# Designing a minibinder against LptC

The target is the LPS export ABC transporter periplasmic protein LptC from Spiribacter sp. SP10B.

Target sequence: MRHSPWLRPEPGHWAGLLAVFAIAAIALWQWQDRPSPAPARAPDSDQLEAYAREVRLQASDENGAVTWQVEAPTARYFERPARWALDTPRWVLATADGPPWRGRSRLARSMLDTDRVEVIGDVIMQRMQPAGVTRLETAYLKVRPGRSQARTPAAVSLHGPGYDVDAIGARLWLDEERLELLDDVAGHYQPAR

Starting binder: MKIKFKIEENGDVDDLTASLGNIRIEFPNVEFLNEEDRERAIQAFVKLAIKLDEIAKKLRKKK

Computed backbone of the complex, before any changes:
């Protein structure tokens, strides 16, 4: 005698109901679309409390020279938990004795009251010196300013004058400008003559 | 540490300028979706700038 296969609801019943509801919701959203210069897209969550476009943050020294600058097309602030995000940020960091570091990513975010900044997606940092470009690439970087550290568990690509190095994972010691590559270090070094 | 800011209204959005010592923050198109959280949102962006300034100081500091 066979067991009844209908004792358990088929997943298709719930998927079908959800699909119909989703189609109706999408149609309503399309019907409500209208051209608006700002914002170009709807907020991502119910906790979104503020947003800004064309964000510019900068600091200057006593002589008025810019020491760092961050620009982003969009910044968002959320509650519960309180947090911020910069979309497609670009930054410039002055150095004591040479050209600035320039960087970009797809996203930067932090929860308030944490010693943590996350830099996420196509992270690129580079410095253009007379000898050539130094460039670091990774998918993710977690910065802890209070500990003078940054790190990533992701693949890292480091390119500079006379070398190319790949690794899995890295640690940066911000106050020493020191980079430690953690695993699977492979690369080429070709000293200039 | 003093936080000074200026808000200019421009139609449906605000232009926000904030400063803290040597840090300057410009948000030329700010929209507050909840006025109860306006001050916290401004403080959040100021705290972001403070974290960035801390990072930059560490990178520029000589041993």
């Amino acid at each position: 005698m066979r067991h009844s296969p209908w004792l358990r609801p088929e997943p298709g019943h719930w998927a079908g109901l959800l699909a119909v509801f989703a189609i109706a919701a999408i149609a309503l959203w399309q019907w409500q679309d209208r051209p608006s210069p700002a914002p170009a897209r709807a907020p991502d969550s119910d906790q979104l409390e503020a947003y800004a476009r064309e964000v510019r943050l900068q600091a200057s020294d006593e002589n008025g020279a810019v020491t760092w600058q961050v620009e982003a097309p969009t910044a968002r602030y959320f509650e519960r938990p309180a947090r911020w995000a910069l979309d497609t940020p670009r930054w410039v960091l002055a150095t004591a004795d040479g050209p600035p570091w320039r960087g970009r990513s797809r996203l930067a975010r932090s929860m308030l009251d944490t010693d943590r900044v996350e830099v996420i997606g196509d992270v690129i940092m580079q410095r253009m010196q007379p000898a050539g470009v130094t460039r670091l690439e990774t998918a993710y970087l977690k910065v802890r300013p209070g500990r003078s550290q940054a790190r990533t568990p992701a693949a890292v690509s480091l390119h500079g004058p006379g070398y190319d190095v790949d690794a899995i994972g890295a640690r940066l010691w911000l106050d020493e400008e020191r980079l430690e590559l953690l695993d699977d270090v492979a690369g080429h070094y070709q000293p200039a003559r | 540490m003093k936080i000074k800011f200026k808000i200019e209204e421009n139609g449906d959005v605000d232009d926000l300028t904030a400063s803290l010592g040597n840090i300057r923050i410009e948000f030329p198109n700010v929209e507050f979706l909840n006025e109860e959280d306006r001050e916290r949102a401004i403080q959040a962006f100021v705290k972001l700038a403070i974290k960035l300034d801390e990072i930059a100081k560490k990178l520029r500091k000589k041993k």

All structures and changes in binding described here are computed predictions, unconfirmed by experiment.

## Trial 1

Problem: What happens on changing the binder's helical alanine 44 to methionine and aspartate 53 to tyrosine?

Solution: The variant ranks lower than the starting design. Ala44 originally rests against target Tyr77 and Leu112, while Asp53 hydrogen-bonds to target Trp68. The variant cannot be placed reliably, so crowding by methionine is only a possibility.

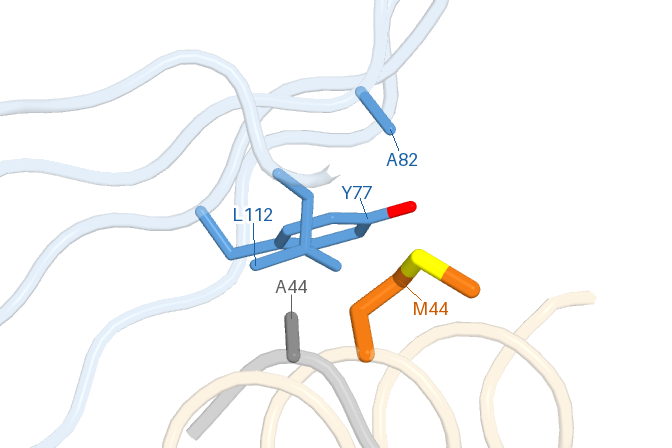
Alanine 44 to methionine near target Tyr77, Ala82 and Leu112, with the old side chain gray, the new orange and target residues blue. The close-ups each come from a single predicted structure, whose polar contacts are dashed; a bond that most other predictions lack is treated as absent in the text.

## Trial 2

Problem: What about asparagine 29 to glutamine, in strand 4, with aspartate 53 to leucine?

Solution: These are expected to reduce affinity. Asn29 pairs its backbone with target Arg53, and leucine cannot supply Asp53's side-chain hydrogen bond to target Trp68. Without a dependable model of the complex, the cause remains open.

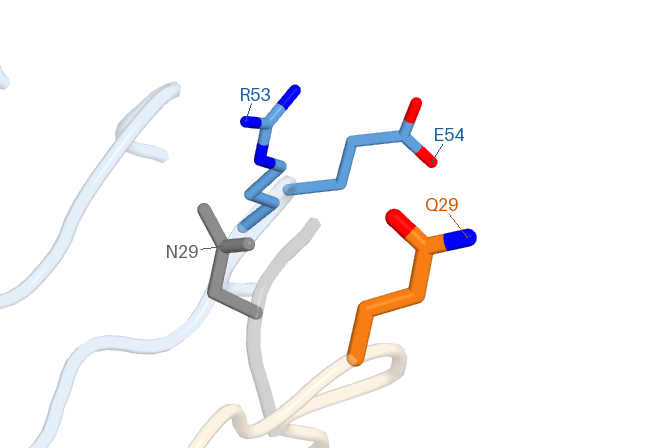
Asparagine 29 to glutamine beside target Arg53 and Glu54.

## Trial 3

Problem: How does the helix respond to leucine 48 to glutamate, isoleucine 55 to glutamate and arginine 60 to lysine?

Solution: The design ranks lower. Leu48 originally meets target Leu57, Trp84 and Leu86, and Ile55 meets target Val143 and Pro145. No trustworthy arrangement emerges, plausibly because burying charges against these nonpolar patches is costly.

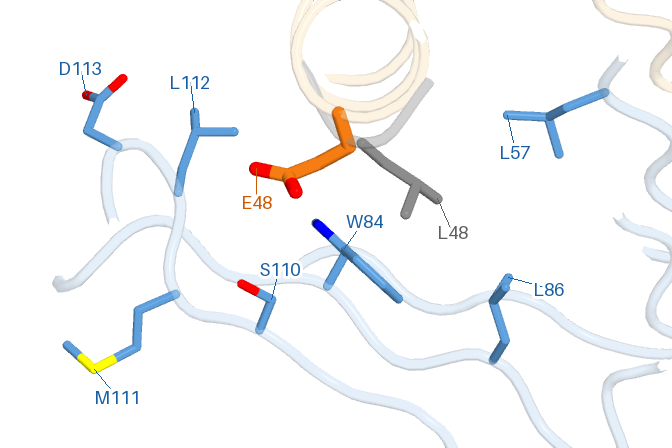
Leucine 48 to glutamate near target Leu57, Trp84 and Leu86.

## Trial 4

Problem: What follows from valine 30 to leucine and glutamate 31 to lysine, in strand 4?

Solution: The ranking is essentially unchanged. Leu30 still touches target Ala52. Lys31 loses one hydrogen bond to target Tyr51 but keeps the backbone pairing, which probably matters more.

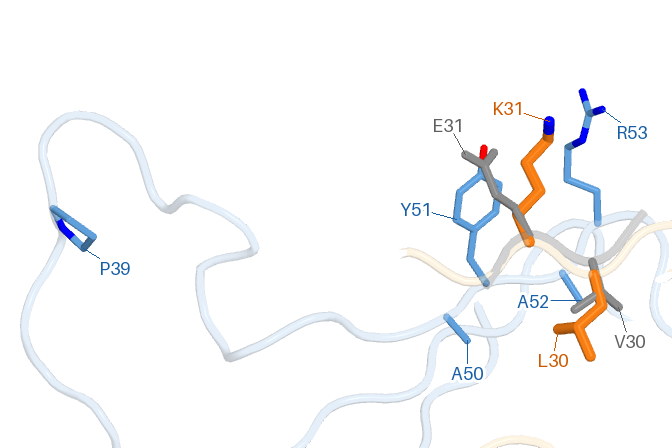
Valine 30 to leucine and glutamate 31 to lysine near target Tyr51 and Ala52.

## Trial 5

Problem: What about leucine 33 to tyrosine, in a loop, with helical phenylalanine 45 to tyrosine and lysine 47 to aspartate?

Solution: Predicted affinity holds steady. Tyr33 reaches target Tyr51 but loses backbone pairing with target Glu49. Tyr45 only grazes Phe45's partners, target Ala75 and Tyr77, while Asp47 gains a hydrogen bond to target Trp84. Gains and losses may cancel.

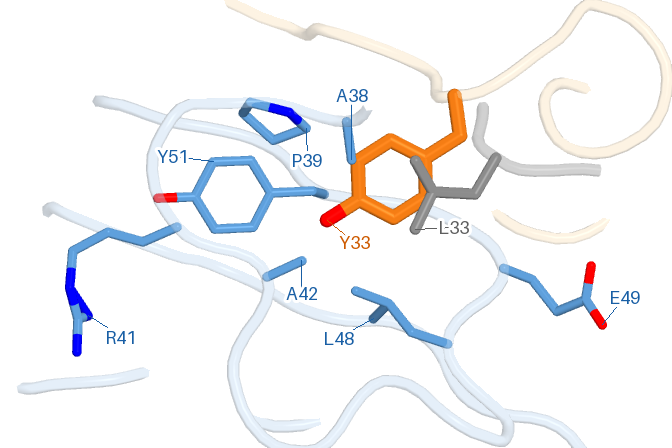
Leucine 33 to tyrosine near target Leu48, Glu49 and Tyr51.

## Trial 6

Problem: How do the helix substitutions alanine 49 to glutamine and arginine 60 to asparagine fare?

Solution: They rank lower. Ala49 originally sits against target Trp68, and Arg60 lies along target Thr67, Ala94 and Thr95. Glutamine may be too large or asparagine too short, but the variant's placement is too uncertain to tell.

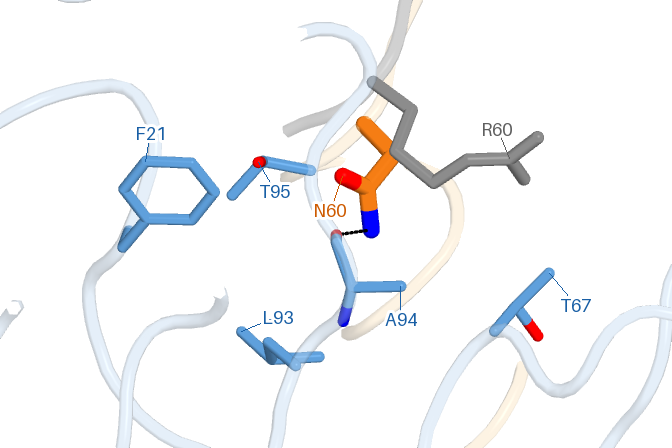
Arginine 60 to asparagine near target Thr67, Ala94 and Thr95.

## Trial 7

Problem: What results from valine 13 to arginine, in strand 2, and phenylalanine 45 to methionine?

Solution: The pair is expected to enhance affinity greatly and becomes the current lead. Met45 exchanges the ring's contacts with target Ala75 and Tyr77 for target Trp84, which binder Phe27 now also reaches. Flexible methionine may fit this hydrophobic surface better. Position 13 makes no steady contact before or after, though its contribution cannot be excluded.

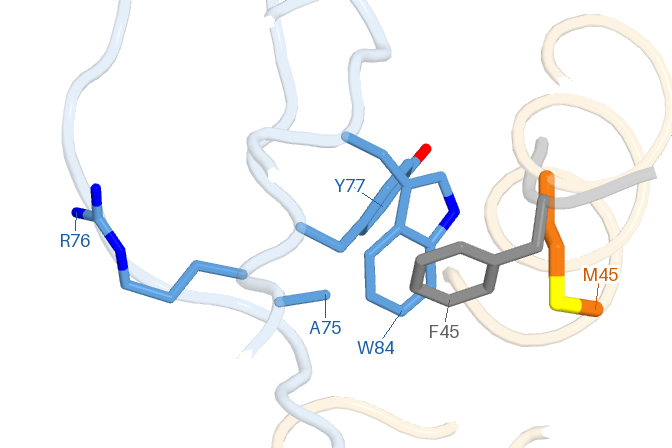
Phenylalanine 45 to methionine near target Ala75, Tyr77 and Trp84.

## Trial 8

Problem: What about asparagine 22 to serine, in a loop, with glutamate 31 to glutamine and phenylalanine 32 to glutamine?

Solution: This ranks below the current lead. Ser22 preserves the bonds to target Ser60, and Gln31 keeps only its backbone bond and packing with target Tyr51. Gln32 scarcely reaches target Ala50, suggesting that Phe32's hydrophobic packing is missed.

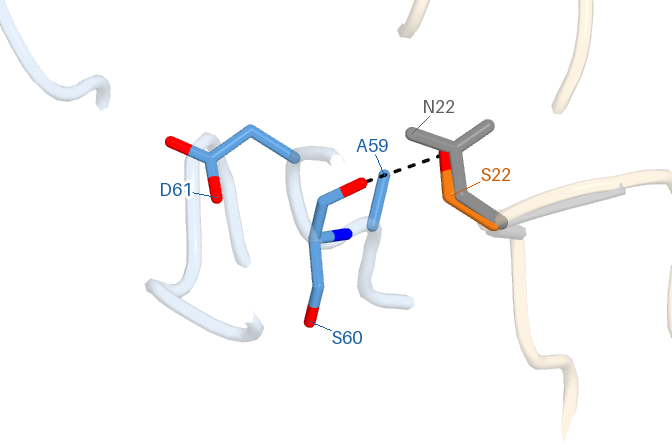
Asparagine 22 to serine beside target Ala59, Ser60 and Asp61.

## Trial 9

Problem: What comes of aspartate 15 to histidine, in strand 2, with helical leucine 52 to isoleucine and aspartate 53 to asparagine?

Solution: The variant ranks higher and becomes the current lead. Ile52 retains target Trp68 and Val70, Asn53 retains the hydrogen bond to that tryptophan, and position 15 still lacks a steady partner. Elsewhere, binder Met45 gains target Leu57. A subtler fit or less charge beside the ring may help, but the contacts single out no substitution.

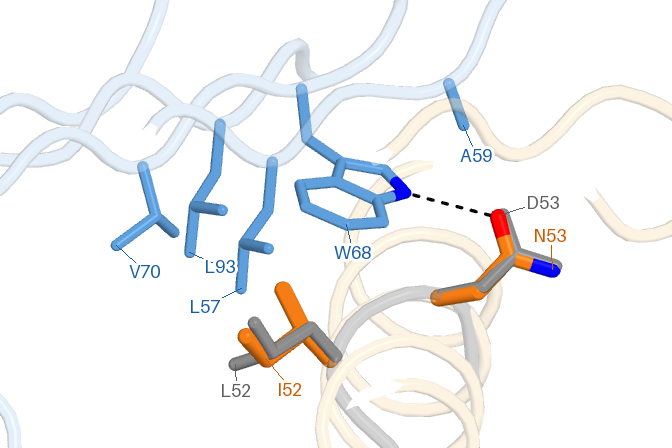
Leucine 52 to isoleucine and aspartate 53 to asparagine near target Trp68 and Val70.

## Trial 10

Problem: What do asparagine 29 to arginine, valine 30 to tryptophan and helical leucine 59 to tyrosine do?

Solution: They are expected to reduce affinity sharply. Arg29 brings positive charge near target Arg53. Trp30 spreads from target Ala52 to Ala50 and Trp84, while Tyr59 abandons target Leu93 and hydrogen-bonds to target Trp101 and Glu177. Repulsion or crowding may outweigh the added contacts.

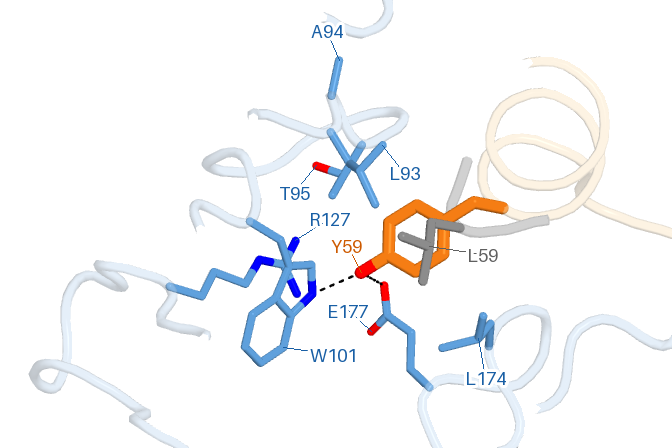
Leucine 59 to tyrosine near target Leu93, Trp101, Leu174 and Glu177.

## Trial 11

Problem: What about asparagine 29 to glutamine, helical arginine 40 to histidine and asparagine 53 to tyrosine?

Solution: The variant ranks about level with the current lead. Gln29 keeps its backbone pairing, and His40 replaces a salt bridge to target Glu79 with a hydrogen bond. Tyr53 packs against target Ala59 and Trp68 without hydrogen bonding, so that bond appears dispensable here.

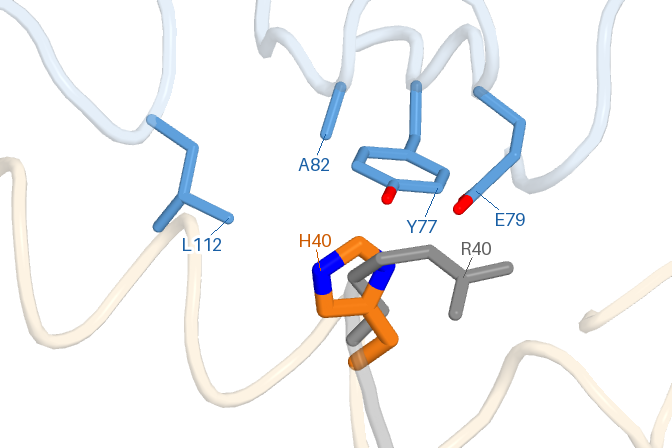
Arginine 40 to histidine near target Glu79, Ala82 and Leu112.

## Trial 12

Problem: What follows from glutamate 26 to tryptophan, in strand 3, asparagine 29 to valine and asparagine 53 to isoleucine?

Solution: The design ranks far lower. All three swap polar side chains for hydrophobic ones, at positions that hydrogen-bond to target Arg56, Arg53 and Trp68, respectively. No reliable complex is predicted, leaving the loss unexplained.

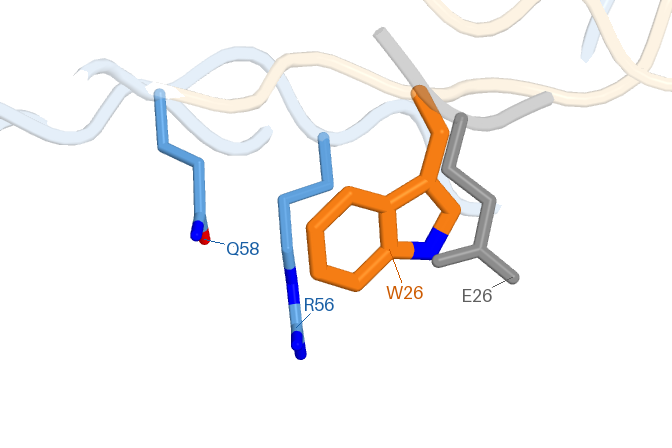
Glutamate 26 to tryptophan, overlaid on the earlier design's pose, beside target Arg56 and Gln58.

## Trial 13

Problem: How do leucine 33 to lysine and helical lysine 51 to methionine fare?

Solution: Little change in affinity is expected. Lys33 loses target Leu48 but stays paired with target Glu49. Met51 gives up hydrogen bonds to target Ser110, Met111 and Thr114 while keeping target Val117 and Pro145. New bonds from binder Lys47 to the nearby target backbone may compensate.

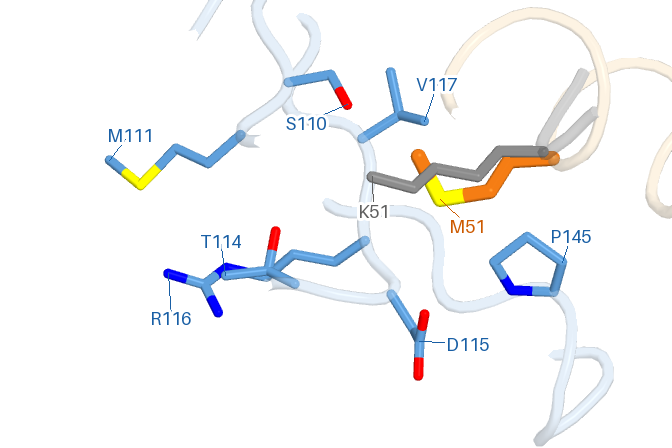
Lysine 51 to methionine near target Ser110, Val117 and Pro145.

## Trial 14

Problem: What about asparagine 29 to glutamate and arginine 60 to leucine?

Solution: The ranking barely moves. Glu29 stays paired with target Arg53 without forming a salt bridge. Leu60 covers target Thr67, Ala94 and Thr95 as arginine does, suggesting that this site needs packing more than charge.

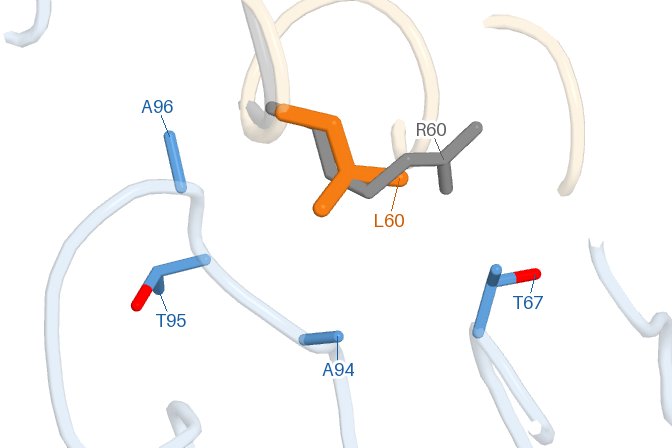
Arginine 60 to leucine near target Thr67, Ala94 and Thr95.

## Trial 15

Problem: What results from arginine 24 to phenylalanine, in strand 3, and leucine 48 to histidine?

Solution: The pair is expected to reduce affinity. Phe24 keeps its backbone bond to target Gln58 and adds packing. His48 loses target Leu86 and only brushes target Val117, making the polar ring the likelier cause.

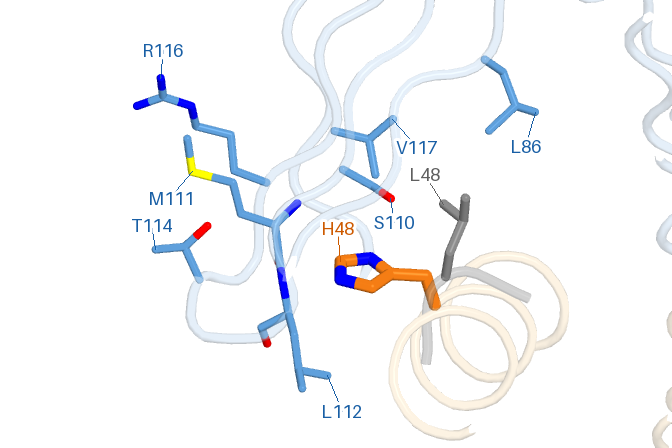
Leucine 48 to histidine near target Leu86, Ser110 and Val117.

## Trial 16

Problem: What do isoleucine 25 to methionine and phenylalanine 27 to tryptophan, in strand 3, do alongside helical alanine 56 to methionine?

Solution: The variant ranks much lower. Met25 keeps target Leu57, Trp27 loses target Ala52, and Met56 extends from target Trp68 to Leu93. Binder Arg60 loses target Ala94 and Thr95, so added bulk may displace the helix end.

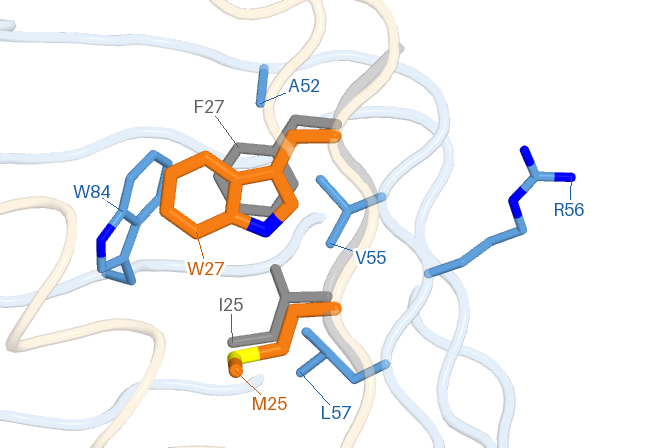
Isoleucine 25 to methionine and phenylalanine 27 to tryptophan near target Val55, Leu57 and Trp84.

## Trial 17

Problem: What about arginine 13 to tyrosine, helical aspartate 37 to valine and isoleucine 52 to leucine?

Solution: These rank lower. Tyr13 removes a like charge near target Arg53, Val37 removes one near target Glu49 and Glu79, and Leu52 keeps isoleucine's partners. The contacts do not explain the decline, though positions 13 and 52 both lose residues introduced in earlier gains.

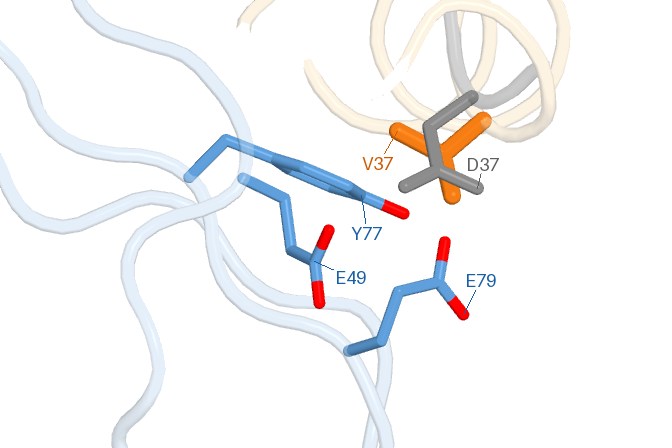
Aspartate 37 to valine near target Glu49, Tyr77 and Glu79.

## Trial 18

Problem: How do phenylalanine 27 to isoleucine and terminal lysine 63 to asparagine fare?

Solution: Predicted affinity is about the same. Ile27 keeps target Ala52 and Val55 but loses Trp84, and Asn63 lets go of target Glu177. Neither lost contact appears essential.

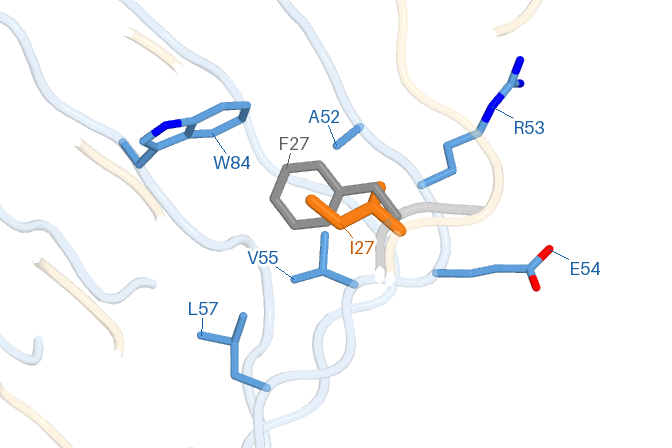
Phenylalanine 27 to isoleucine near target Ala52, Val55 and Trp84.

## The best design

The design from trial 9 ranks far above the start, carrying Arg13, His15, Met45, Ile52 and Asn53.

Final binder: MKIKFKIEENGDRDHLTASLGNIRIEFPNVEFLNEEDRERAIQAMVKLAIKINEIAKKLRKKK

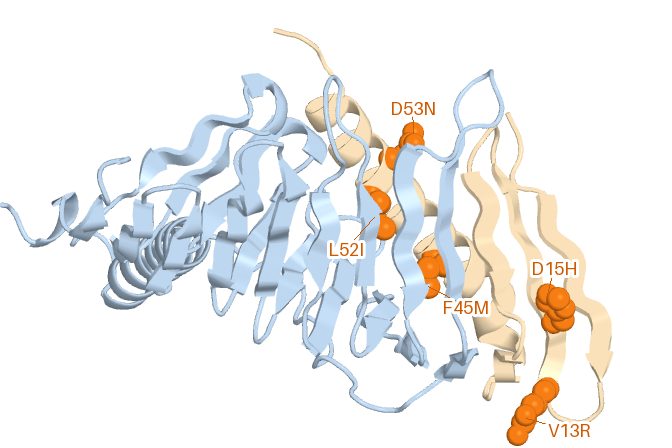
The final complex, with the target pale blue, the binder pale orange and substituted side chains as orange spheres.

## What this target wants

The predictions favor backbone pairing from binder positions 22, 24, 26, 29, 31 and 33 along the target's Glu49 to Ser60 stretch. Several of these accept different side chains.

They also favor moderately sized hydrophobic binder residues: Met45 against target Leu57 and Trp84, Leu48 against target Leu86 and Val117, Ile52 against target Trp68 and Val70, and Ile55 and Leu59 near target Leu174. Binder Phe32 covers target Ala50, while Asn53 and a small Ala56 border target Trp68.

Lower-ranking combinations suggest avoiding polar residues at binder positions 32, 48 and 55, positive charge at 29, and much extra bulk at 27, 30, 49, 56 and 59. These remain inferences, since every trial changes several residues together.